Variants of a helical minibinder against an FCD domain-containing protein

The target is an FCD domain-containing protein from Streptoalloteichus hindustanus, or possibly one domain of it: MARCGTVFGRYLAAVQRFVAQLDQPEDAARLGGMTRAVLGGDGAAMITFLCTARKCLTTHNAPEGLWAWHEKALAIVIDRAVAGSALERLDSETHQRMLRSYRSAGGSPVDL

The starting design is a 63-residue minibinder: MLTKEEEEYYEIKLNALKKLMKKIKKSVKDKEELKDIEEMISGYISGGLNPKEYKKVWDKVLG

Modelled complex:
Amino acid sequence: MARCGTVFGRYLAAVQRFVAQLDQPEDAARLGGMTRAVLGGDGAAMITFLCTARKCLTTHNAPEGLWAWHEKALAIVIDRAVAGSALERLDSETHQRMLRSYRSAGGSPVDL
Amino acid sequence: MLTKEEEEYYEIKLNALKKLMKKIKKSVKDKEELKDIEEMISGYISGGLNPKEYKKVWDKVLG
């Protein structure tokens, strides 16, 4: 079950499809080994997956569409950490206003 | 030039990064992997900032 929403789940699936097409068993094994922890919603596992996938995408010259999903997935993990931090230290309304403005102005390629 | 609100937003992001890296260091022991992770996250956070703006906010959070 996806914990960081559908965006990270779609990214995970897209990376796995990309790696499967490369016939690179080392890359597939490394990324596959992280899948359970990532689907469990562990932020550290999600960042580690993003970093490992970033290297793979770079090495194998991944298409722009996959890079766009990578950036969205990274933003989701960082935004989650930011929201948690704001609840601990700052006026929640001010923080939520900033997050809404940031997301609205982001103008990202869509398809969620 | 960043507004006061923009500086506060980046400070929140860098503090969240600091907490997240503490968690990652508990499960990732390879120094090269930690360096790669820090570079990826720093690149994301610094997006939209010139080097002077990034350093100003980073020093404030770390100092």
């Amino acid at each position: 079950m996806a914990r960081c929403g559908t965006v990270f789940g779609r990214y995970l699936a897209a990376v796995q499809r990309f790696v499967a097409q490369l016939d690179q068993p080392e890359d597939a094994a490394r990324l596959g080994g992280m899948t359970r922890a990532v689907l469990g919603g562990d932020g550290a596992a999600m960042i580690t997956f993003l970093c490992t996938a970033r290297k793979c995408l770079t090495t194998h010259n991944a298409p722009e569409g996959l890079w766009a999903w990578h950036e969205k997935a990274l933003a989701i993990v960082i935004d989650r950490a930011v929201a948690g931090s704001a609840l601990e230290r700052l006026d929640s309304e001010t923080h939520q206003r900033m997050l809404r403005s940031y997301r609205s102005a982001g103008g990202s390629p869509v398809d969620l | 030039m960043l507004t006061k609100e923009e500086e506060e937003y980046y400070e929140i992001k860098l503090n969240a990064l600091k907490k997240l890296m503490k968690k990652i260091k508990k499960s990732v022991k390879d120094k090269e992997e930690l360096k790669d992770i820090e570079e990826m996250i720093s690149g994301y956070i610094s997006g939209g900032l010139n080097p002077k703006e990034y350093k100003k906010v980073w020093d404030k959070v770390l100092g």

The site on the target is mostly helical. Ile47, Leu50, Cys51, Leu74, Ile78 and Val82 form a nonpolar surface, accompanied by the charged Arg54, Lys55 and Asp79 and by a stretch containing Thr94, Arg97 and Met98. The binder faces it with its first two helices.

All structures and binding outcomes here come from computer prediction, and none has been measured. Each trial edits the reference, meaning the best design so far, and is compared with it. Edited residues always belong to the binder.

Trial 1 makes Tyr9Val and Lys13Phe in the first helix, where Tyr9 rests on target Met98 and Tyr102, and Lys13 on target Val82. The variant is expected to be a weaker binder. It has no reliable placement on the target. Valine may be too short to replace the ring, though either edit could be responsible.

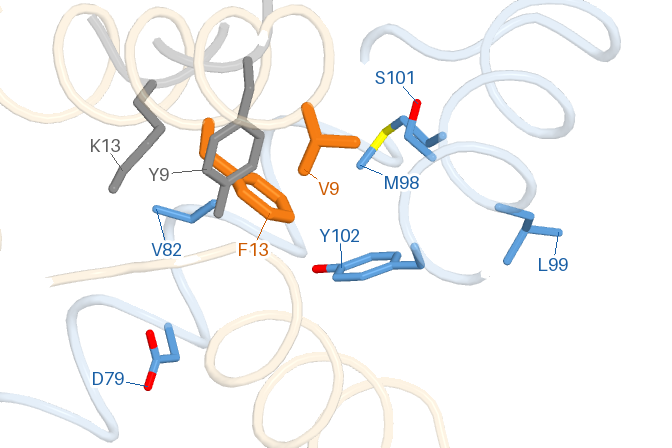
Tyr9Val and Lys13Phe, with old side chains in gray, new ones in orange, and target residues including Val82, Met98 and Tyr102 in blue. Each close-up shows one of several predicted models, with close polar atoms joined by dashes; the text goes by what most predictions agree on, which may be fewer bonds.

Trial 2 pairs Glu5Met with Asp36Tyr. Glu5 grazes target Met98, while Asp36, in the second helix, forms a salt bridge with target Lys55. The pair is predicted to diminish binding. The docking becomes uncertain, plausibly because tyrosine cannot supply the charge that pairs with the lysine.

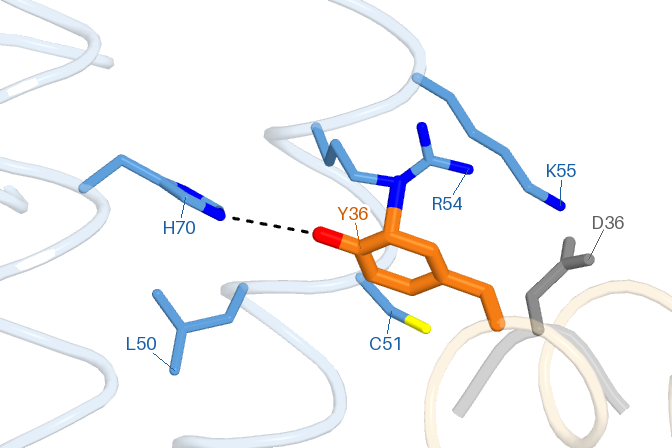
Asp36Tyr beside target Cys51, Arg54 and Lys55.

Trial 3 combines Leu20Phe and Met40Leu. Leu20 touches target Ile47, and Met40 lies among target Leu50, Cys51, Arg54 and Leu74. Predicted binding is about the same, so the starting design remains the reference. Phe20 meets target Gly43, Val77 and Ala81, and Leu40 keeps the methionine's partners while adding Ile47. Binder Leu17 gains packing, but binder Lys19 loses its salt bridge to target Glu88, so gains and losses may cancel.

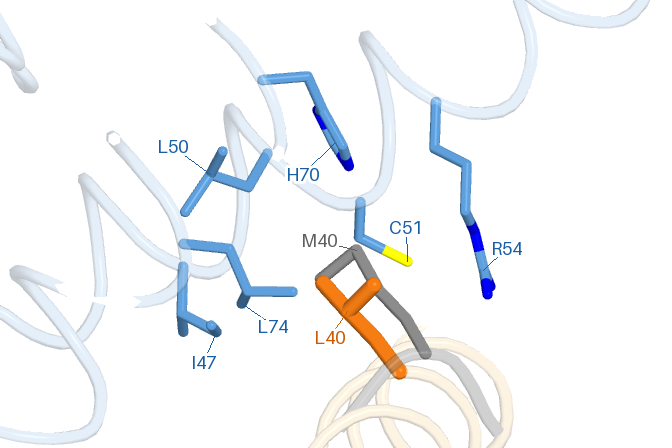
Met40Leu among target Ile47, Leu50, Cys51, Arg54 and Leu74.

Trial 4 makes Glu33Phe and Ile41Val in the second helix. Glu33 only brushes target Thr48 and Thr52, and Ile41 sits against target Ile47 and Ile78. The variant is a better predicted binder and becomes the reference. Phe33 covers target Thr48, Cys51, Thr52 and Lys55, while Val41 keeps only Ile47. Elsewhere, binder Ile12 moves from target Leu90 to Ala86, and contacts with target Tyr102 lapse. The ring probably suits the threonine methyl groups and the lysine's hydrocarbon stem, although its effect is not separated from that of Val41.

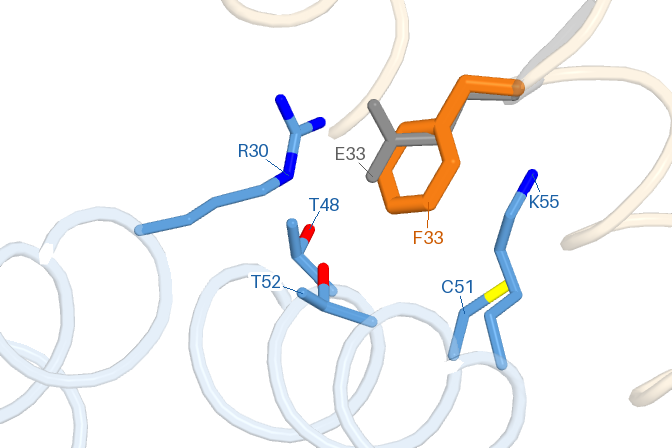
Glu33Phe by target Thr48, Cys51, Thr52 and Lys55, with the old binder laid onto the new pose.

Trial 5 changes only that ring, with Phe33His, where it lies on target Thr48, Cys51, Thr52 and Lys55. The edit is predicted to diminish binding. The binder shifts, and His33 retains just Thr48 and Cys51. This patch seems to prefer phenylalanine to a smaller, more polar ring.

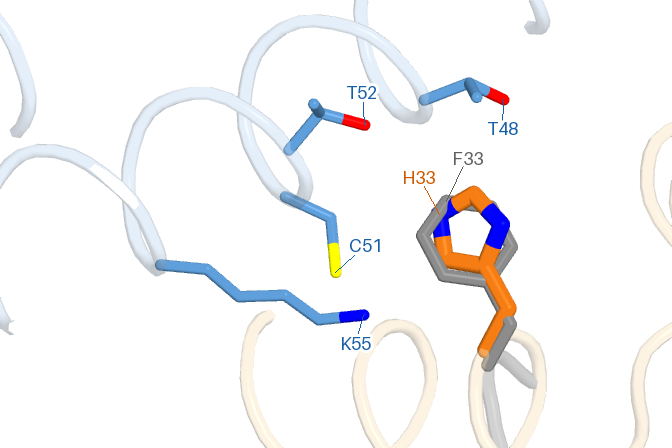
Phe33His by target Thr48, Cys51, Thr52 and Lys55, with the old binder superposed on the new pose.

Trial 6 introduces Met40Tyr and Gly43Val. Met40 is lodged among target Leu50, Cys51, Arg54 and Leu74, whereas binder Gly43 has no lasting target contact. The result is a poorer predicted binder, with no dependable bound arrangement. A rigid tyrosine may fit badly where methionine can bend, though the valine could also contribute.

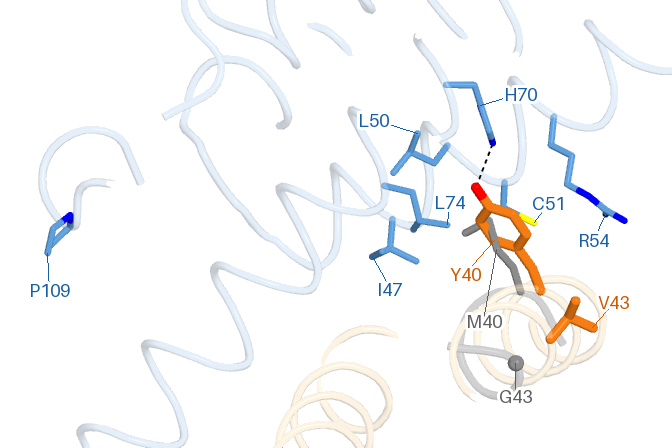
Met40Tyr and Gly43Val with target Leu50, Cys51, Arg54 and Leu74.

Trial 7 puts Met40Leu into that same pocket, along with Gly47Arg at a binder loop position that does not steadily engage the target. This design is expected to be a weaker binder, and its placement is unresolved. Leucine was tolerated in trial 3, so suspicion falls on replacing a flexible loop glycine, but the different companion edits leave that unproven.

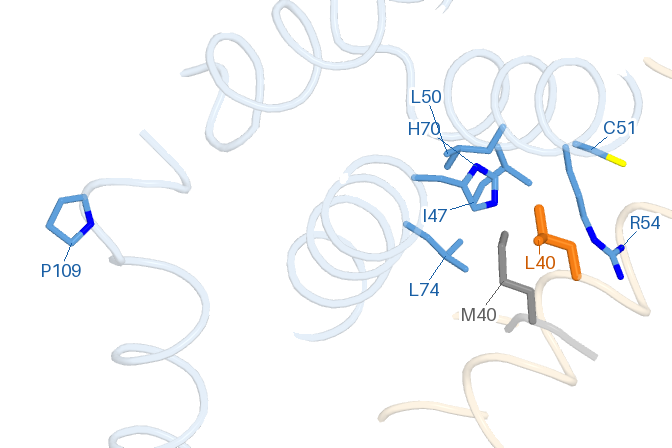
Met40Leu with target Leu50, Cys51, Arg54 and Leu74.

Trial 8 makes Leu2Phe near the binder's amino terminus, where Leu2 has no regular target partner. Predicted binding is essentially unchanged, and the edit is not kept. Phe2 finds no partner either, which probably explains the indifference.

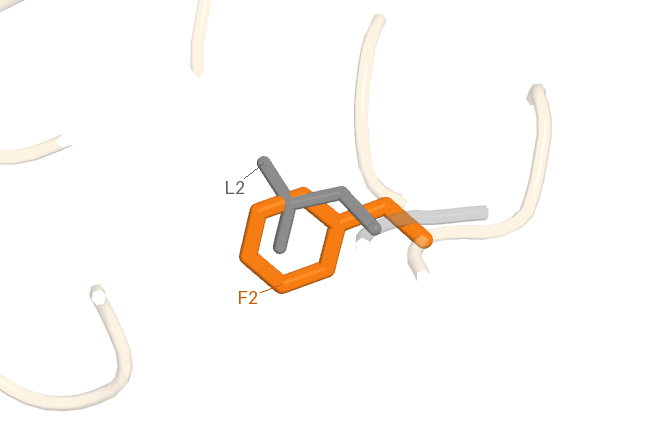
Leu2Phe, with the old binder laid onto the new pose and no target residue near enough to draw.

Trial 9 combines Leu2Trp, at that unengaged position, with Ile37Trp, where Ile37 presses on target Cys51. The variant is a far poorer predicted binder and cannot be placed with confidence. Since position 2 accepted an aromatic ring, the likelier cause is tryptophan crowding the close approach between the second helix and the target.

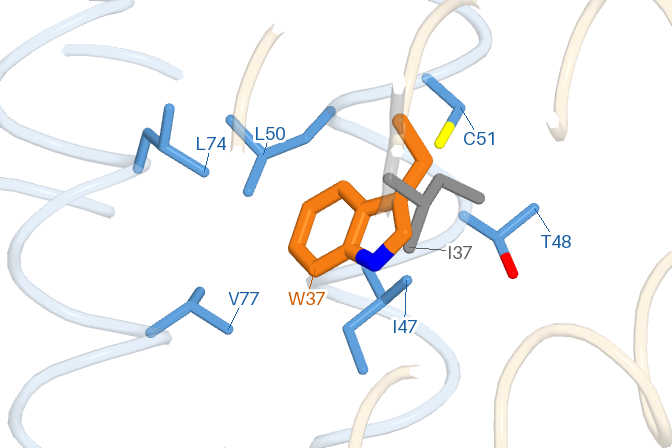
Ile37Trp facing target Ile47, Thr48, Leu50 and Cys51.

Trial 10 makes Ile12Ala and Lys23Glu in the first helix. Ile12 touches target Ala86, and Lys23 lies on target Ala44 while forming a salt bridge with target Asp42. Together they are predicted to diminish binding. The binder moves, Ala12 only skims target Val82, Ala86 and Leu90, and Glu23 holds no steady contact. Lost packing, the charge reversal or both could be the cause.

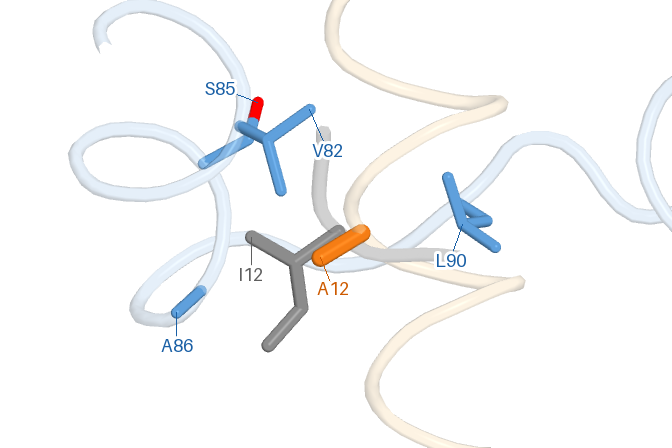
Ile12Ala near target Val82, Ala86 and Leu90, with the old binder superposed on the new pose.

Trial 11 pairs Phe33Trp with Asp36Ala. Both old residues engage target Lys55, Asp36 through a salt bridge and Phe33 as part of its patch with Thr48, Cys51 and Thr52. The variant is expected to be a much weaker binder. No trustworthy complex emerges, perhaps because the ring is oversized, the charge pair is gone, or both.

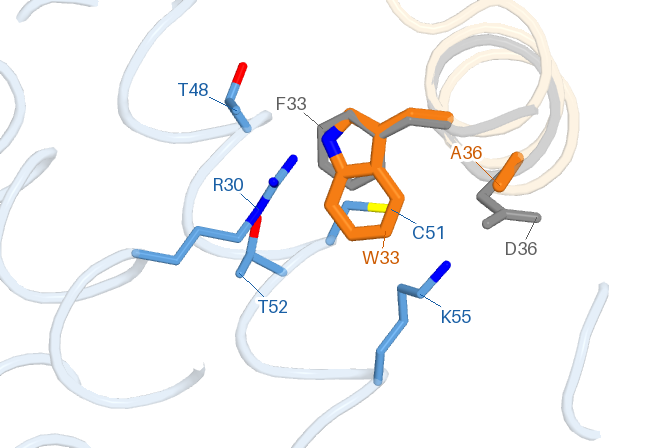
Phe33Trp and Asp36Ala near target Cys51, Thr52 and Lys55, with the variant laid onto the earlier pose.

Trial 12 makes Phe33Tyr and Tyr44Leu. Phe33 covers the same patch, while Tyr44, farther along the second helix, rests on target Ala75 and Ile78 and hydrogen bonds to target Asp79. The edits are predicted to diminish binding greatly, and the docking is uncertain. Leucine gives up both the ring and the hydrogen bond at position 44, and a new hydroxyl at position 33 may add to the cost.

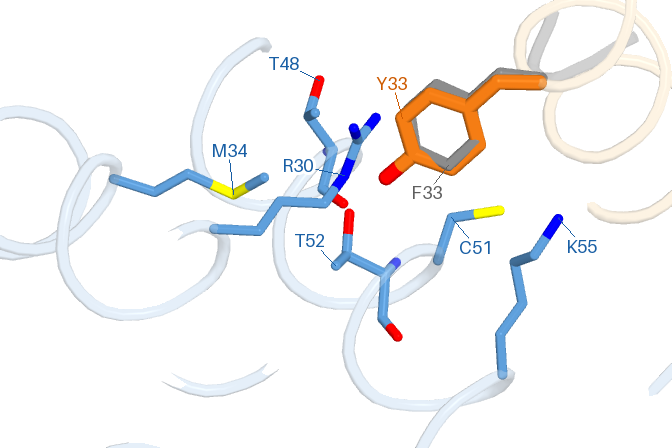
Phe33Tyr near target Thr48, Cys51, Thr52 and Lys55, with the variant superposed on the earlier pose.

Trial 13 makes Tyr44Phe alone, removing the hydroxyl that bonds to target Asp79. The variant is a poorer predicted binder. Phe44 still lies against target Leu74, Ala75 and Ile78, which suggests that the hydrogen bond matters beyond the packing of the ring.

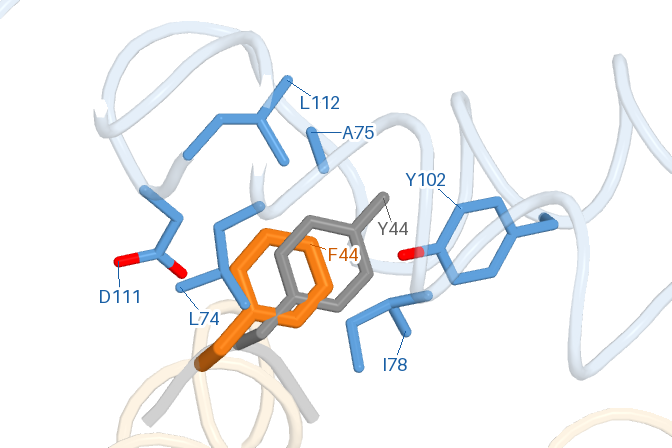
Tyr44Phe against target Leu74, Ala75 and Ile78, with the old binder laid onto the new pose.

Trial 14 introduces Lys19Pro in the first helix, where Lys19 has no consistent target contact in the reference. The variant is expected to be a much stronger binder and becomes the reference. The binder repositions, Pro19 lightly touches target Ser85, and binder Ile12 leaves target Ala86. These contacts do not explain the gain. Proline lacks a backbone amide hydrogen and often bends a helix, so it may change how this one sits on the target.

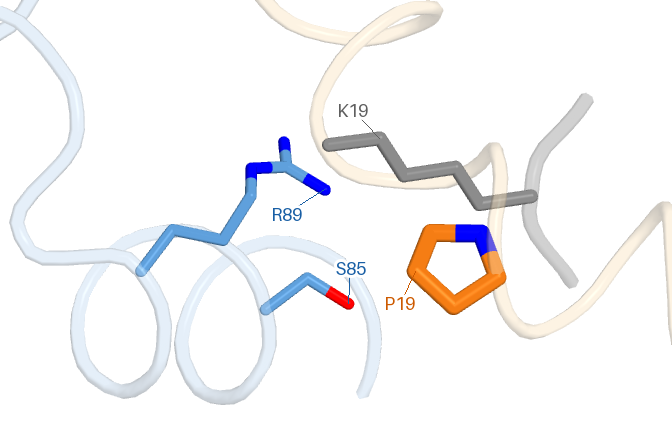
Lys19Pro near target Ser85 and Arg89, with the old binder superposed on the new pose.

Trial 15 combines Lys23Glu with Ser42Met. Lys23 still pairs with target Asp42 and touches target Ala44, while binder Ser42, in the second helix, has no stable partner. The combination is predicted to boost binding, and both edits enter the reference. Glu23 just grazes Ala44, and Met42 stays unengaged. The binder shifts, however, bringing its Tyr9 onto target Thr94 and Arg97 and packing its Asp36 against target Lys55. The benefit may therefore be indirect. Lys23Glu was also part of the poorer variant in trial 10, so it cannot be called favorable by itself.

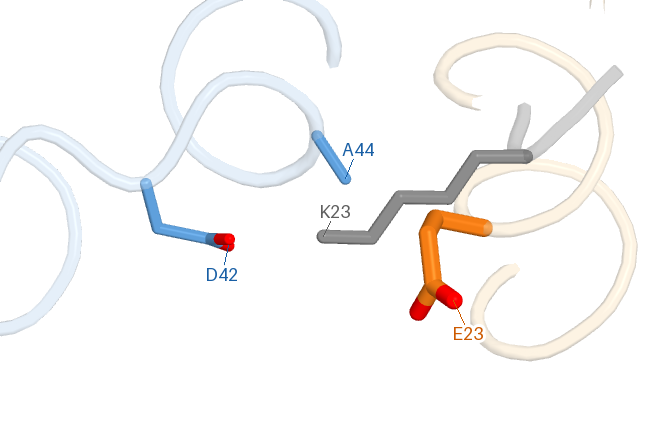
Lys23Glu beside target Asp42 and Ala44.

Trial 16 makes Leu17Phe and Tyr44Gly. Leu17, in the first helix, contacts target Ile78 and Val82, and Tyr44 spans target Leu74, Ala75, Ile78 and Asp79 with its hydrogen bond intact. The variant is expected to be a weaker binder. Phe17 reaches target Ile78 and Ala81, but Gly44 hardly meets the surface, and binder Tyr9, Asp36 and Val41 each lose some packing. Removing the tyrosine is the likelier cause, in line with trial 13.

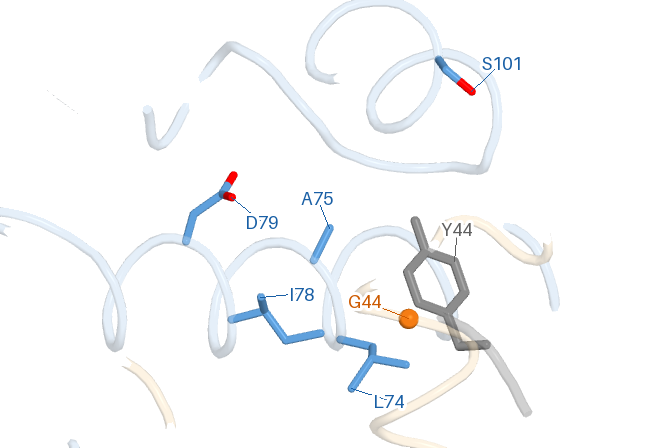
Tyr44Gly opposite target Leu74, Ala75, Ile78 and Asp79.

Trial 17 pairs Ala16Met with Met40Tyr. Ala16 sits against target Val82, and Met40 occupies its pocket of target Leu50, Cys51, Arg54 and Leu74. This is a far poorer predicted binder, without a credible bound position. Both edits add bulk at existing contacts and may overfill them. Tyrosine at position 40 also appeared in the poorer variant of trial 6, though neither trial isolates it.

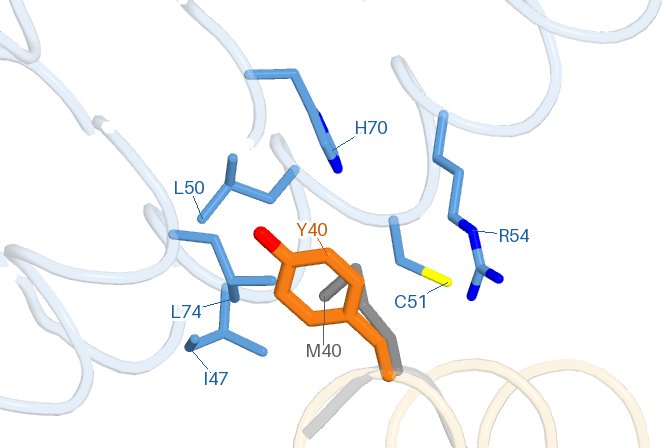
Met40Tyr among target Leu50, Cys51, Arg54 and Leu74, with the variant laid onto the earlier pose.

Trial 18 makes Lys13Ile and Phe33Asp. Lys13 leans on target Val82, and Phe33 on target Thr48, Cys51, Thr52 and Lys55. The pair is predicted to diminish binding. Ile13 scarcely reaches Val82, while Asp33 forms salt bridges with target Arg30 and Lys55. The binder shifts, making new contacts with target Thr94 and Met98 but losing the bond from its Tyr44 to target Asp79. The new charge pairs apparently do not repay what is lost.

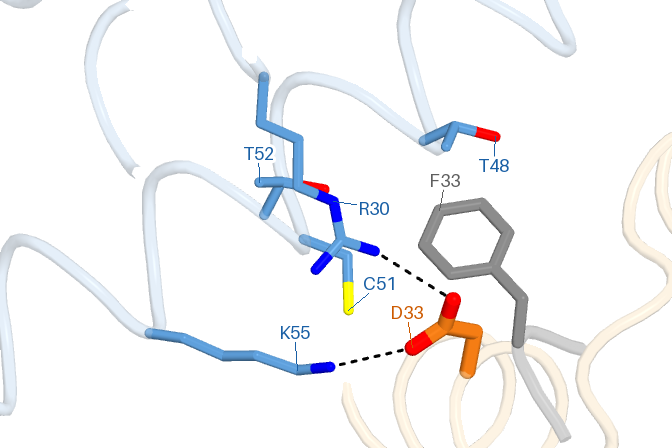
Phe33Asp with target Arg30, Thr48, Cys51, Thr52 and Lys55.

The best design overall comes from trial 15 and carries Lys19Pro, Lys23Glu, Glu33Phe, Ile41Val and Ser42Met. It is a far better predicted binder than the start, and its interface is modelled with confidence.

Its sequence is: MLTKEEEEYYEIKLNALKPLMKEIKKSVKDKEFLKDIEEMVMGYISGGLNPKEYKKVWDKVLG

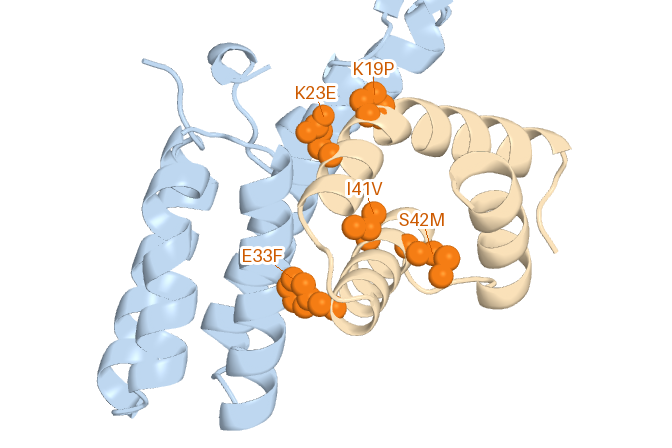
The final complex, with the target in pale blue, the binder in pale orange and side chains that differ from the start as orange spheres.

Against this target, the predictions favor a second helix with an aromatic residue toward each end of its binding face. Binder position 33 does best with phenylalanine over target Thr48, Cys51, Thr52 and Lys55. Position 44 does best with tyrosine, its ring on target Leu74, Ala75 and Ile78 and its hydroxyl bonded to Asp79. Single edits support both choices. Between them, paired edits suggest keeping binder Asp36 opposite target Lys55, and moderately sized nonpolar side chains such as Ile37, Met40 and Val41 against target Cys51, Leu74 and Ile78.

On the first helix, the favored design places Tyr9 and Ile12 at target Met98, Lys13, Ala16 and Leu17 around target Val82, and Leu20 and Ile24 by target Ala44. Proline at binder position 19 gives a large predicted gain on its own, possibly through helix shape. The predictions argue against histidine at 33 and against losing the hydroxyl at 44. With less certainty, because the edits came in pairs, they also disfavor aspartate, tyrosine or tryptophan at 33, removing the acid at 36, bulky aromatics at 37 or 40, and smaller side chains at 9 or 12.